Designing a small helical binder for a BCAM0308 family protein

This site poses a problem of mixed chemistry. Its beta strands expose aliphatic and aromatic side chains right beside acidic and basic ones, so a binder must cover nonpolar surface while accommodating charges of both signs. The target is a BCAM0308 family protein from Aromatoleum, possibly one domain of it, and the binder has 78 residues. Every structure and outcome here is a computed view of the interface, not a laboratory result.

Target sequence: MSHHAKATSSHPVRHDRLIQEHRHDPYADRGKPAEPAACPDCGAVFHGGRWRQAVAPVGAHAQLCPACRRMRDKFPAGVVMIGGDFTAAEKDEYLRLIEHEAEAETREHAVERIMDIEQDDGTLIVTTTGVHLARRIGEALQHAHRGLLELKYSDSECFVRVYFWH

Starting binder: DERVRRMLRAIEAWFRRSLAELDEAVRAGGSLDEFLRRLEASFERLFAAIGDDPRLQFPLEGRYAFVRWLARRRFRAR

Co-folded model of the target and the binder:
Amino acid sequence: MSHHAKATSSHPVRHDRLIQEHRHDPYADRGKPAEPAACPDCGAVFHGGRWRQAVAPVGAHAQLCPACRRMRDKFPAGVVMIGGDFTAAEKDEYLRLIEHEAEAETREHAVERIMDIEQDDGTLIVTTTGVHLARRIGEALQHAHRGLLELKYSDSECFVRVYFWH
Amino acid sequence: DERVRRMLRAIEAWFRRSLAELDEAVRAGGSLDEFLRRLEASFERLFAAIGDDPRLQFPLEGRYAFVRWLARRRFRAR
Repeated sequence: MSHHAKATSSHPVRHDRLIQEHRHDPYADRGKPAEPAACPDCGAVFHGGRWRQAVAPVGAHAQLCPACRRMRDKFPAGVVMIGGDFTAAEKDEYLRLIEHEAEAETREHAVERIMDIEQDDGTLIVTTTGVHLARRIGEALQHAHRGLLELKYSDSECFVRVYFWH
Repeated sequence: DERVRRMLRAIEAWFRRSLAELDEAVRAGGSLDEFLRRLEASFERLFAAIGDDPRLQFPLEGRYAFVRWLARRRFRAR
């Protein structure tokens, strides 16, 4: 049941994939947030139909952005697995590249951020609040280091798994 | 190559079974260490079966790392 029936499609054409993707992304905003809104956790501002890095206007109402909701729930949209026999120097270079890509992506898309970086049994694991940052990290690693890259999109565990092996 | 395709399907089947076994272990209140030992044993059997072929080793190792990561996360959250 939807309280937002759109008169523009009085004749609804089933777009099951698009509808399922909205229903399978629990962190997508439902309906339009009132503008302006400001995220109390990170300060991002919802204005012009999207979240931005900006100074909150006077009177902005508090609303968590999708990225901070994922952070509170520890529910990433992307997971990047970096494996192989890499040296400590290579690890440092990977981390610098990862943080550089994240800074660039977050500047353009405030809801694309790193959630956590950890290492488990020699594998670096980077979690992100958005699928684009995860993909961007994998592609940057492949370009810089000529490793093997696999991208797997799925909404059953997270929205993207990115594997990079050097 | 038909062998490579067959083994890739086996890797994917192993991955799906491992995820299902993780769900069951978490619901049943099992032990993370026991799950990881079982996962490692099945991983090692499949790794031996695919042989020394990077086209098969990479997808298997990646999925193994993911299941380990997810397991630690799921058991912490319960």

The binder meets the target mainly through its third helix, with Phe15 reaching over from the first. Each round makes substitutions in the baseline, the best design so far, and is compared with it. Substituted residues always belong to the binder, and the partners they touch belong to the target.

Round 1 changes Trp69 to Lys. This third-helix tryptophan rests against the target's Pro76, Val79, Met81, Ile125 and Thr127 and hydrogen bonds to Glu118. On this prediction, the substitution would make binding weaker. The binder docks differently, with Lys69 pairing with Glu150 and touching Tyr163 and Trp165. A flexible, charged chain is probably a poor replacement for an indole on the original, largely nonpolar patch.

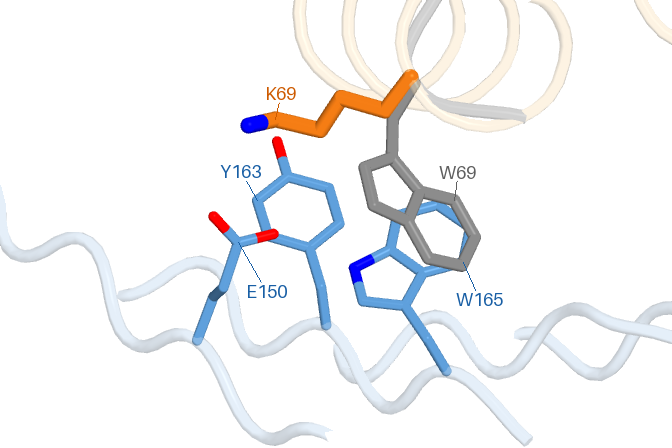
Trp69 to Lys, with the old binder laid onto the new pose, the old side chain gray, the new one orange, and target Glu150, Tyr163 and Trp165 blue. These views use one predicted model apiece and draw its polar contacts as dashes; a bond that most other predictions lack is treated as absent in the text.

Round 2 combines Leu19 to Glu, Leu70 to Gln and Arg72 to Met. Neither leucine has a steady partner, while Arg72 forms a salt bridge with Asp120. The set is predicted to be detrimental to binding. In a shifted pose, Gln70 reaches Leu18 and Met72 still touches Asp120. The lost charge pair is a plausible cause, though it is not isolated here.

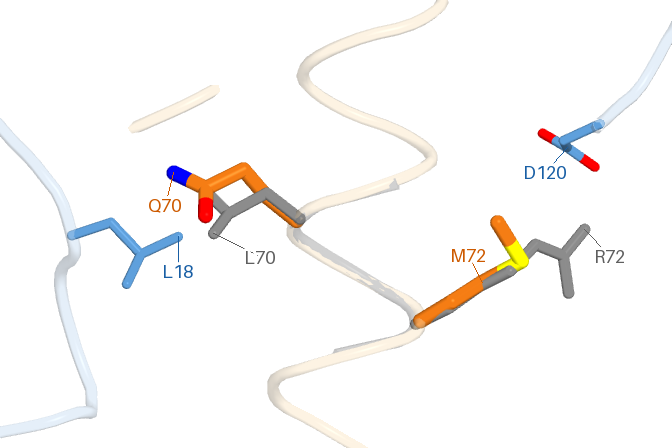
Arg72 to Met and Leu70 to Gln near target Leu18 and Asp120, with the old binder laid onto the new pose.

Round 3 changes Phe66 to Arg, Trp69 to Val and Arg72 to Asn. Phe66 lies against Met81, Arg161 and Tyr163, Trp69 covers its nonpolar patch, and Arg72 pairs with Asp120. The computed verdict is greatly weakened binding relative to the baseline. No reliable pose emerges, so we can only suspect that losing both rings and a salt bridge removes too much.

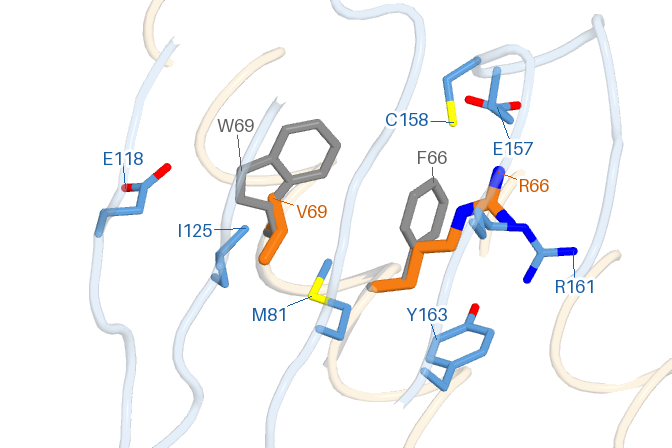
Trp69 to Val and Phe66 to Arg, laid onto the earlier pose, near target Met81, Glu118, Ile125, Arg161 and Tyr163.

Round 4 makes Phe15 to Tyr, Gly62 to Leu and Phe66 to Trp. Both phenylalanines touch Arg161, and Gly62 grazes Tyr163 and Trp165. Following these substitutions, the modelled complex shows severely impaired binding. The binder cannot be placed with confidence. Each side chain grows, which suggests crowding.

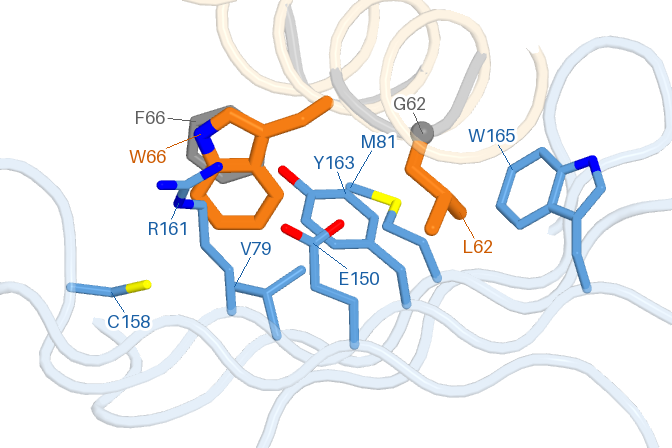
Phe66 to Trp and Gly62 to Leu, laid onto the earlier pose, near target Val79, Met81, Arg161, Tyr163 and Trp165.

Round 5 tries Glu61 to Asn, Trp69 to Ile and Arg73 to Gln. Glu61 leans on Trp165, Trp69 fills its patch, and Arg73 hydrogen bonds to the backbone of Lys74. Predicted binding gives a large advantage to the baseline. In a different pose, Asn61 has no steady partner, Ile69 touches Glu118, Asp120 and Ile125, and Gln73 hydrogen bonds to Asp116 and Glu118. Position 69 no longer covers Val79 and Met81, which may contribute.

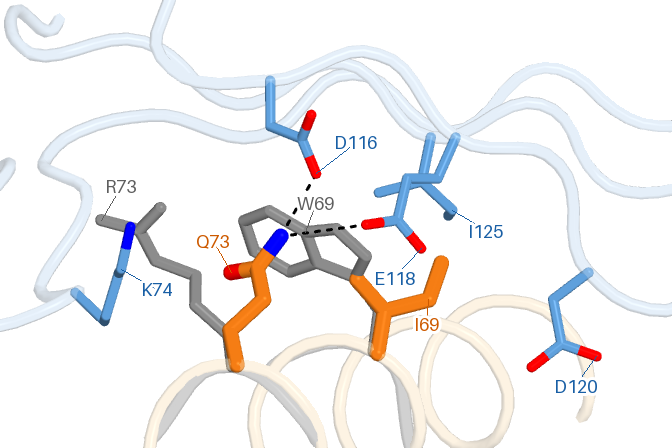
Trp69 to Ile and Arg73 to Gln near target Lys74, Asp116, Glu118, Asp120 and Ile125, with the old binder laid onto the new pose.

Round 6 changes Asp23 to Glu, at a first-helix position with no steady partner. With this substitution, predicted binding improves, and the variant becomes the baseline. Glu23 touches His15, while the binder's Leu70 gains Leu18 and its Arg74 approaches the like-charged Arg17. The extra methylene may help the same charge reach the target's N-terminal segment.

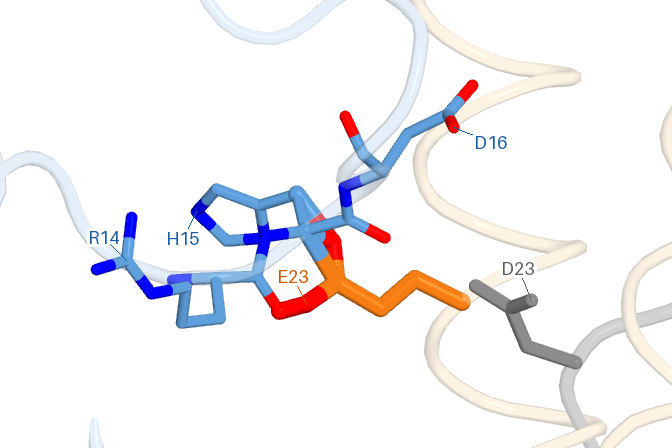
Asp23 to Glu beside target Arg14, His15 and Asp16.

Round 7 changes Arg73 to His. The arginine now lies against Leu18 as well as bonding to the Lys74 backbone. On this prediction, histidine would make binding much weaker. It only brushes Lys74 and Glu118, the pose shifts, and the binder's Phe58 loses Leu149 and Glu150. Histidine is probably too short to keep the backbone hydrogen bond.

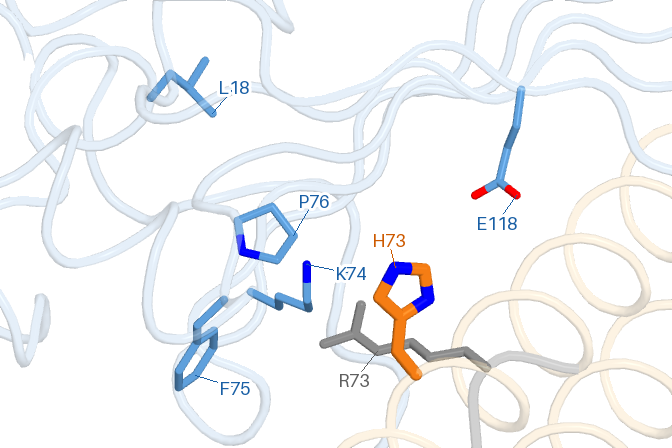
Arg73 to His among target Leu18, Lys74, Phe75, Pro76 and Glu118.

Round 8 combines Ala20 to Arg, Arg55 to Tyr and Glu61 to Asn. Of the old residues, only Glu61 has a steady partner, Trp165. The set is predicted to benefit binding, and all three substitutions join Glu23 in the baseline. Tyr55 settles against Leu148, Asn61 keeps Trp165, and Arg20 makes no lasting contact. Elsewhere, the binder's Leu70 gains Ile19 and its Arg74 packs against Asp16. Added nonpolar contact may explain the gain, but no single substitution can claim it.

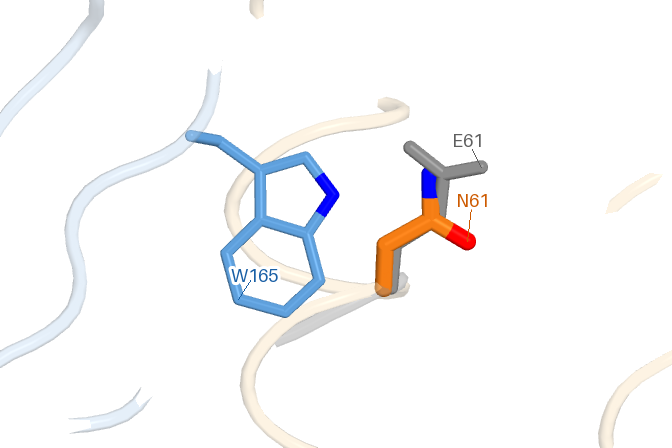
Glu61 to Asn beside target Trp165.

Round 9 changes Arg74 to Ala. This arginine touches Asp16 and bonds to its backbone, but sits near the positive Arg17. Computed binding is about unchanged, so the baseline keeps Arg74. Ala74 still touches Asp16, and the binder's Glu23 picks up Ile19 and Gln20. These contacts and relief from repulsion may offset the lost hydrogen bond.

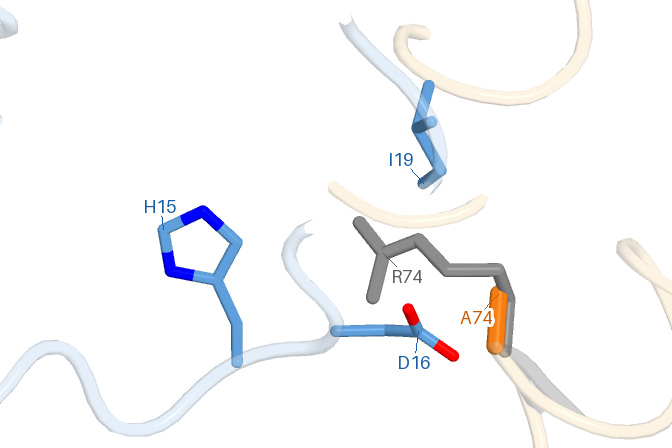
Arg74 to Ala near target His15, Asp16 and Ile19.

Round 10 makes Leu19 to His, Phe58 to Gln and Leu70 to Phe. Both leucines now touch the target's Ile19, and Leu70 also meets Leu18. Phe58 spreads across Leu148, Leu149, Glu150, Tyr163 and Trp165. Afterward, the modelled complex shows impaired binding. Gln58 retains only Leu148, and His19 and Phe70 lack steady partners. Reduced packing on both loop and strands is the likely cost.

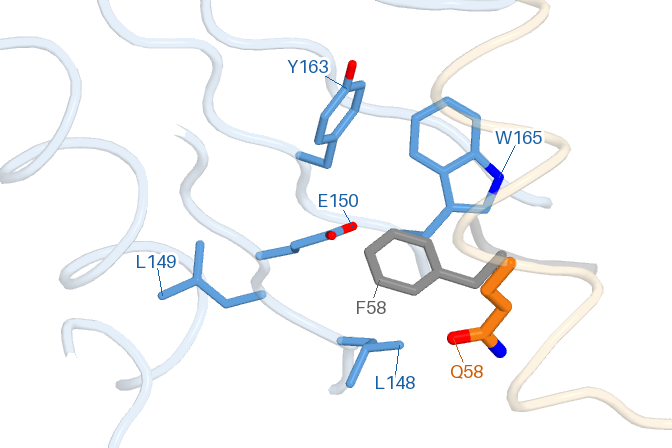
Phe58 to Gln against target Leu148, Leu149, Glu150, Tyr163 and Trp165.

Round 11 changes Gly62 to Ile, where the helix skims Tyr163 and Trp165. In predicted binding, the advantage goes heavily to the baseline. Ile62 touches both rings and Met81, but the binder's Phe58 loses Leu149, Trp69 loses Met81, and Arg74 no longer packs against Asp16. Glycine probably permits a close approach that bulk disturbs, consistent with the leucine in round 4. A new contact can cost more than it adds.

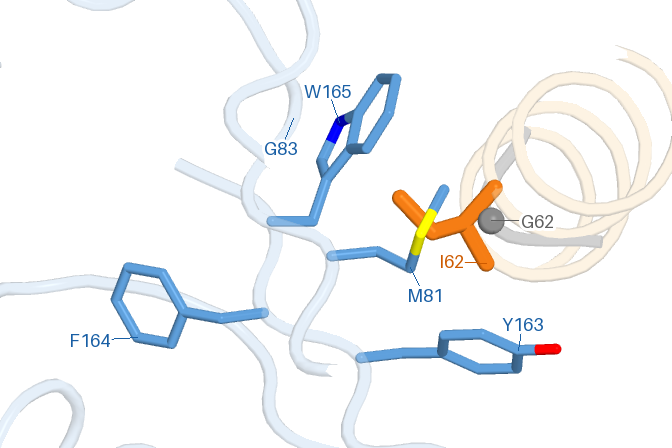
Gly62 to Ile among target Met81, Gly83, Tyr163, Phe164 and Trp165.

Round 12 tries Glu23 to Thr, Phe58 to Pro and Arg73 to Ile. In this baseline Glu23 only grazes Arg17, Phe58 covers the patch around Leu148, and Arg73 holds Leu18 and Lys74. With these substitutions, predicted binding weakens sharply. The pose shifts, Thr23 lacks a steady partner, Pro58 keeps just Leu148 and Trp165, and Ile73 scarcely reaches Lys74. The missing ring and backbone hydrogen bond could both matter.

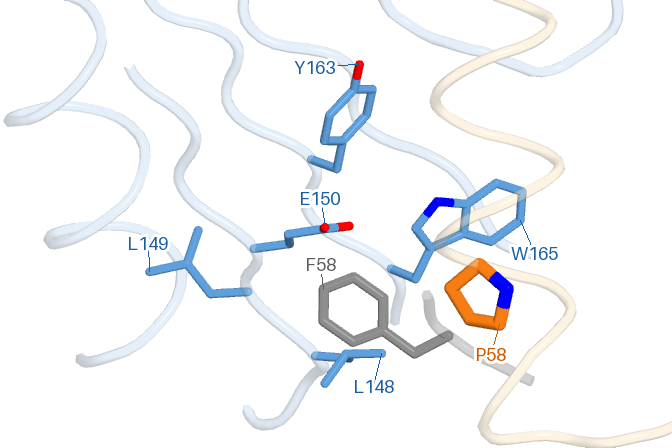
Phe58 to Pro against target Leu148, Leu149, Glu150, Tyr163 and Trp165.

Round 13 combines Arg68 to His, Arg72 to Tyr and Ala77 to Tyr. Both arginines form salt bridges with Asp120, while Ala77 has no steady partner. On this prediction, the set would make binding far weaker. In a shifted pose, His68 hydrogen bonds to Asp120, Tyr72 hardly meets it, and Tyr77 rests on Lys74. These contacts seem unable to replace the charge pairs.

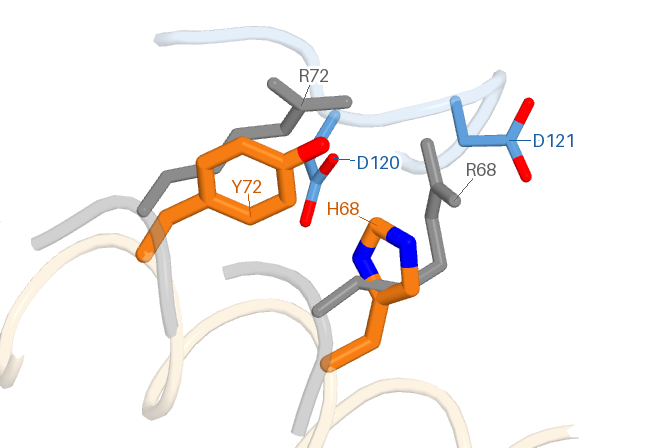
Arg68 to His and Arg72 to Tyr near target Asp120 and Asp121.

Round 14 changes Arg72 to Glu alone, reversing a charge paired with Asp120. This is predicted to be highly detrimental to binding. No dependable pose remains. Repulsion between carboxylates is the likely reason, and it fits the setbacks in rounds 2, 3 and 13, which also remove this positive charge.

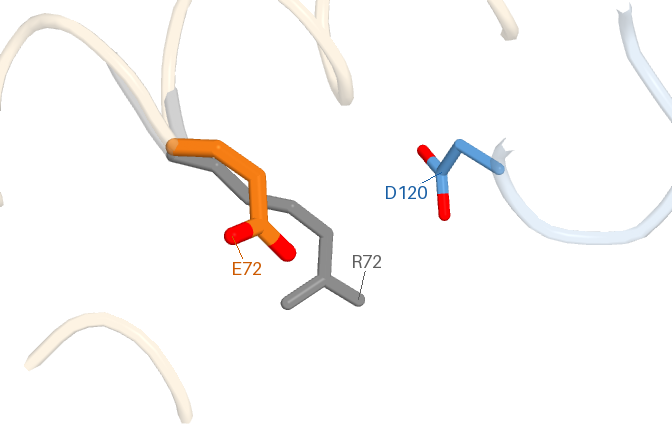
Arg72 to Glu, laid onto the earlier pose, beside target Asp120.

Round 15 makes Leu19 to Phe, Arg63 to Tyr and Arg72 to Ser. Leu19 touches the target's Ile19, Arg63 pairs with Glu150 near the positive Lys152 and Arg161, and Arg72 pairs with Asp120. Computed binding falls far below the baseline. The binder's placement is too uncertain to read contacts, though removing partners for both acids probably contributes.

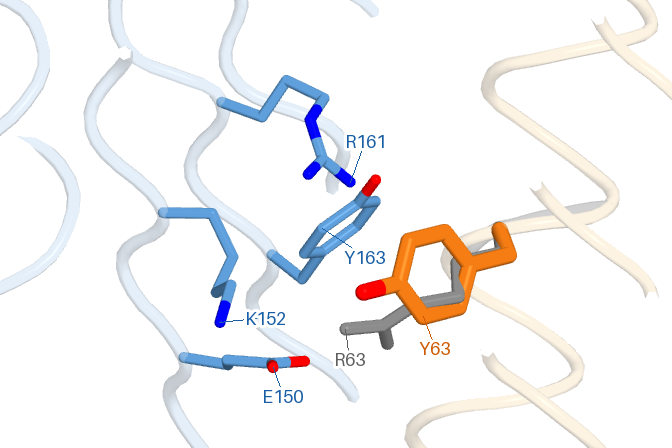
Arg63 to Tyr, laid onto the earlier pose, near target Glu150, Lys152, Arg161 and Tyr163.

Round 16 changes Phe15 to Trp, Leu19 to Met and Phe58 to Gly. The old residues touch Arg161, Ile19 and the Leu148 patch, respectively. Following these substitutions, the modelled complex shows greatly impaired binding. Trp15 keeps Arg161, but Met19 has no steady partner and Gly58 merely brushes Trp165. Uncovering the patch beneath Phe58 is a likely contributor.

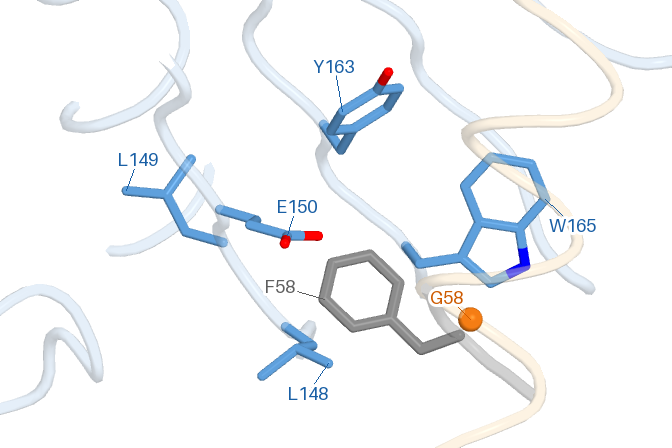
Phe58 to Gly against target Leu148, Leu149, Glu150, Tyr163 and Trp165.

The best design is the baseline from round 8, carrying Ala20 to Arg, Asp23 to Glu, Arg55 to Tyr and Glu61 to Asn. It is predicted to bind far better than the starting binder, with a confidently modelled interface.

Final binder: DERVRRMLRAIEAWFRRSLRELEEAVRAGGSLDEFLRRLEASFERLFAAIGDDPYLQFPLNGRYAFVRWLARRRFRAR

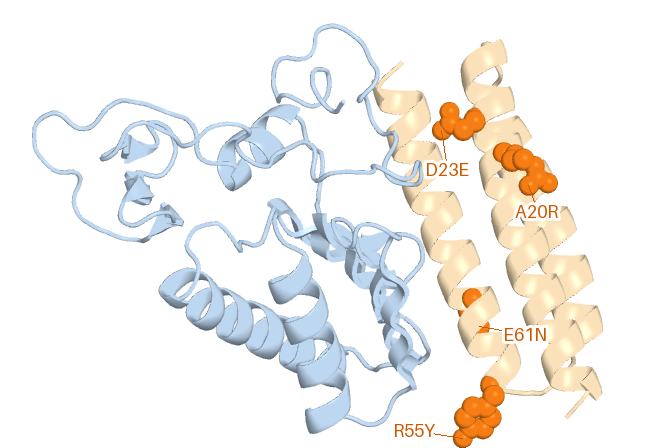
The final complex, with the target pale blue, the binder pale orange, and side chains that differ from the start shown as orange spheres.

Against this target, the predictions favor a helix that lays aromatic rings across the strands: binder Phe58 on the Leu148 and Trp165 patch, Phe66 against Met81 and Tyr163, and Trp69 over Val79 and Ile125. Of these, only Trp69 is tested alone. They also favor glycine at binder position 62 and long, basic side chains nearby, with Arg68 and Arg72 at the target's Asp120, Arg63 at Glu150, and Arg73 at the Lys74 backbone. Among the arginines, the evidence is most direct for 72 and 73.

Around this core, the predictions favor Glu over Asp at binder position 23, leucines at 19 and 70 facing the target's N-terminal loop, and Tyr55 together with Arg20 and Asn61, while position 74 tolerates alanine. They disfavor adding bulk at 62, replacing the central rings with small or polar residues, shortening Arg73, and removing or reversing the positive charge that faces the target's Asp120.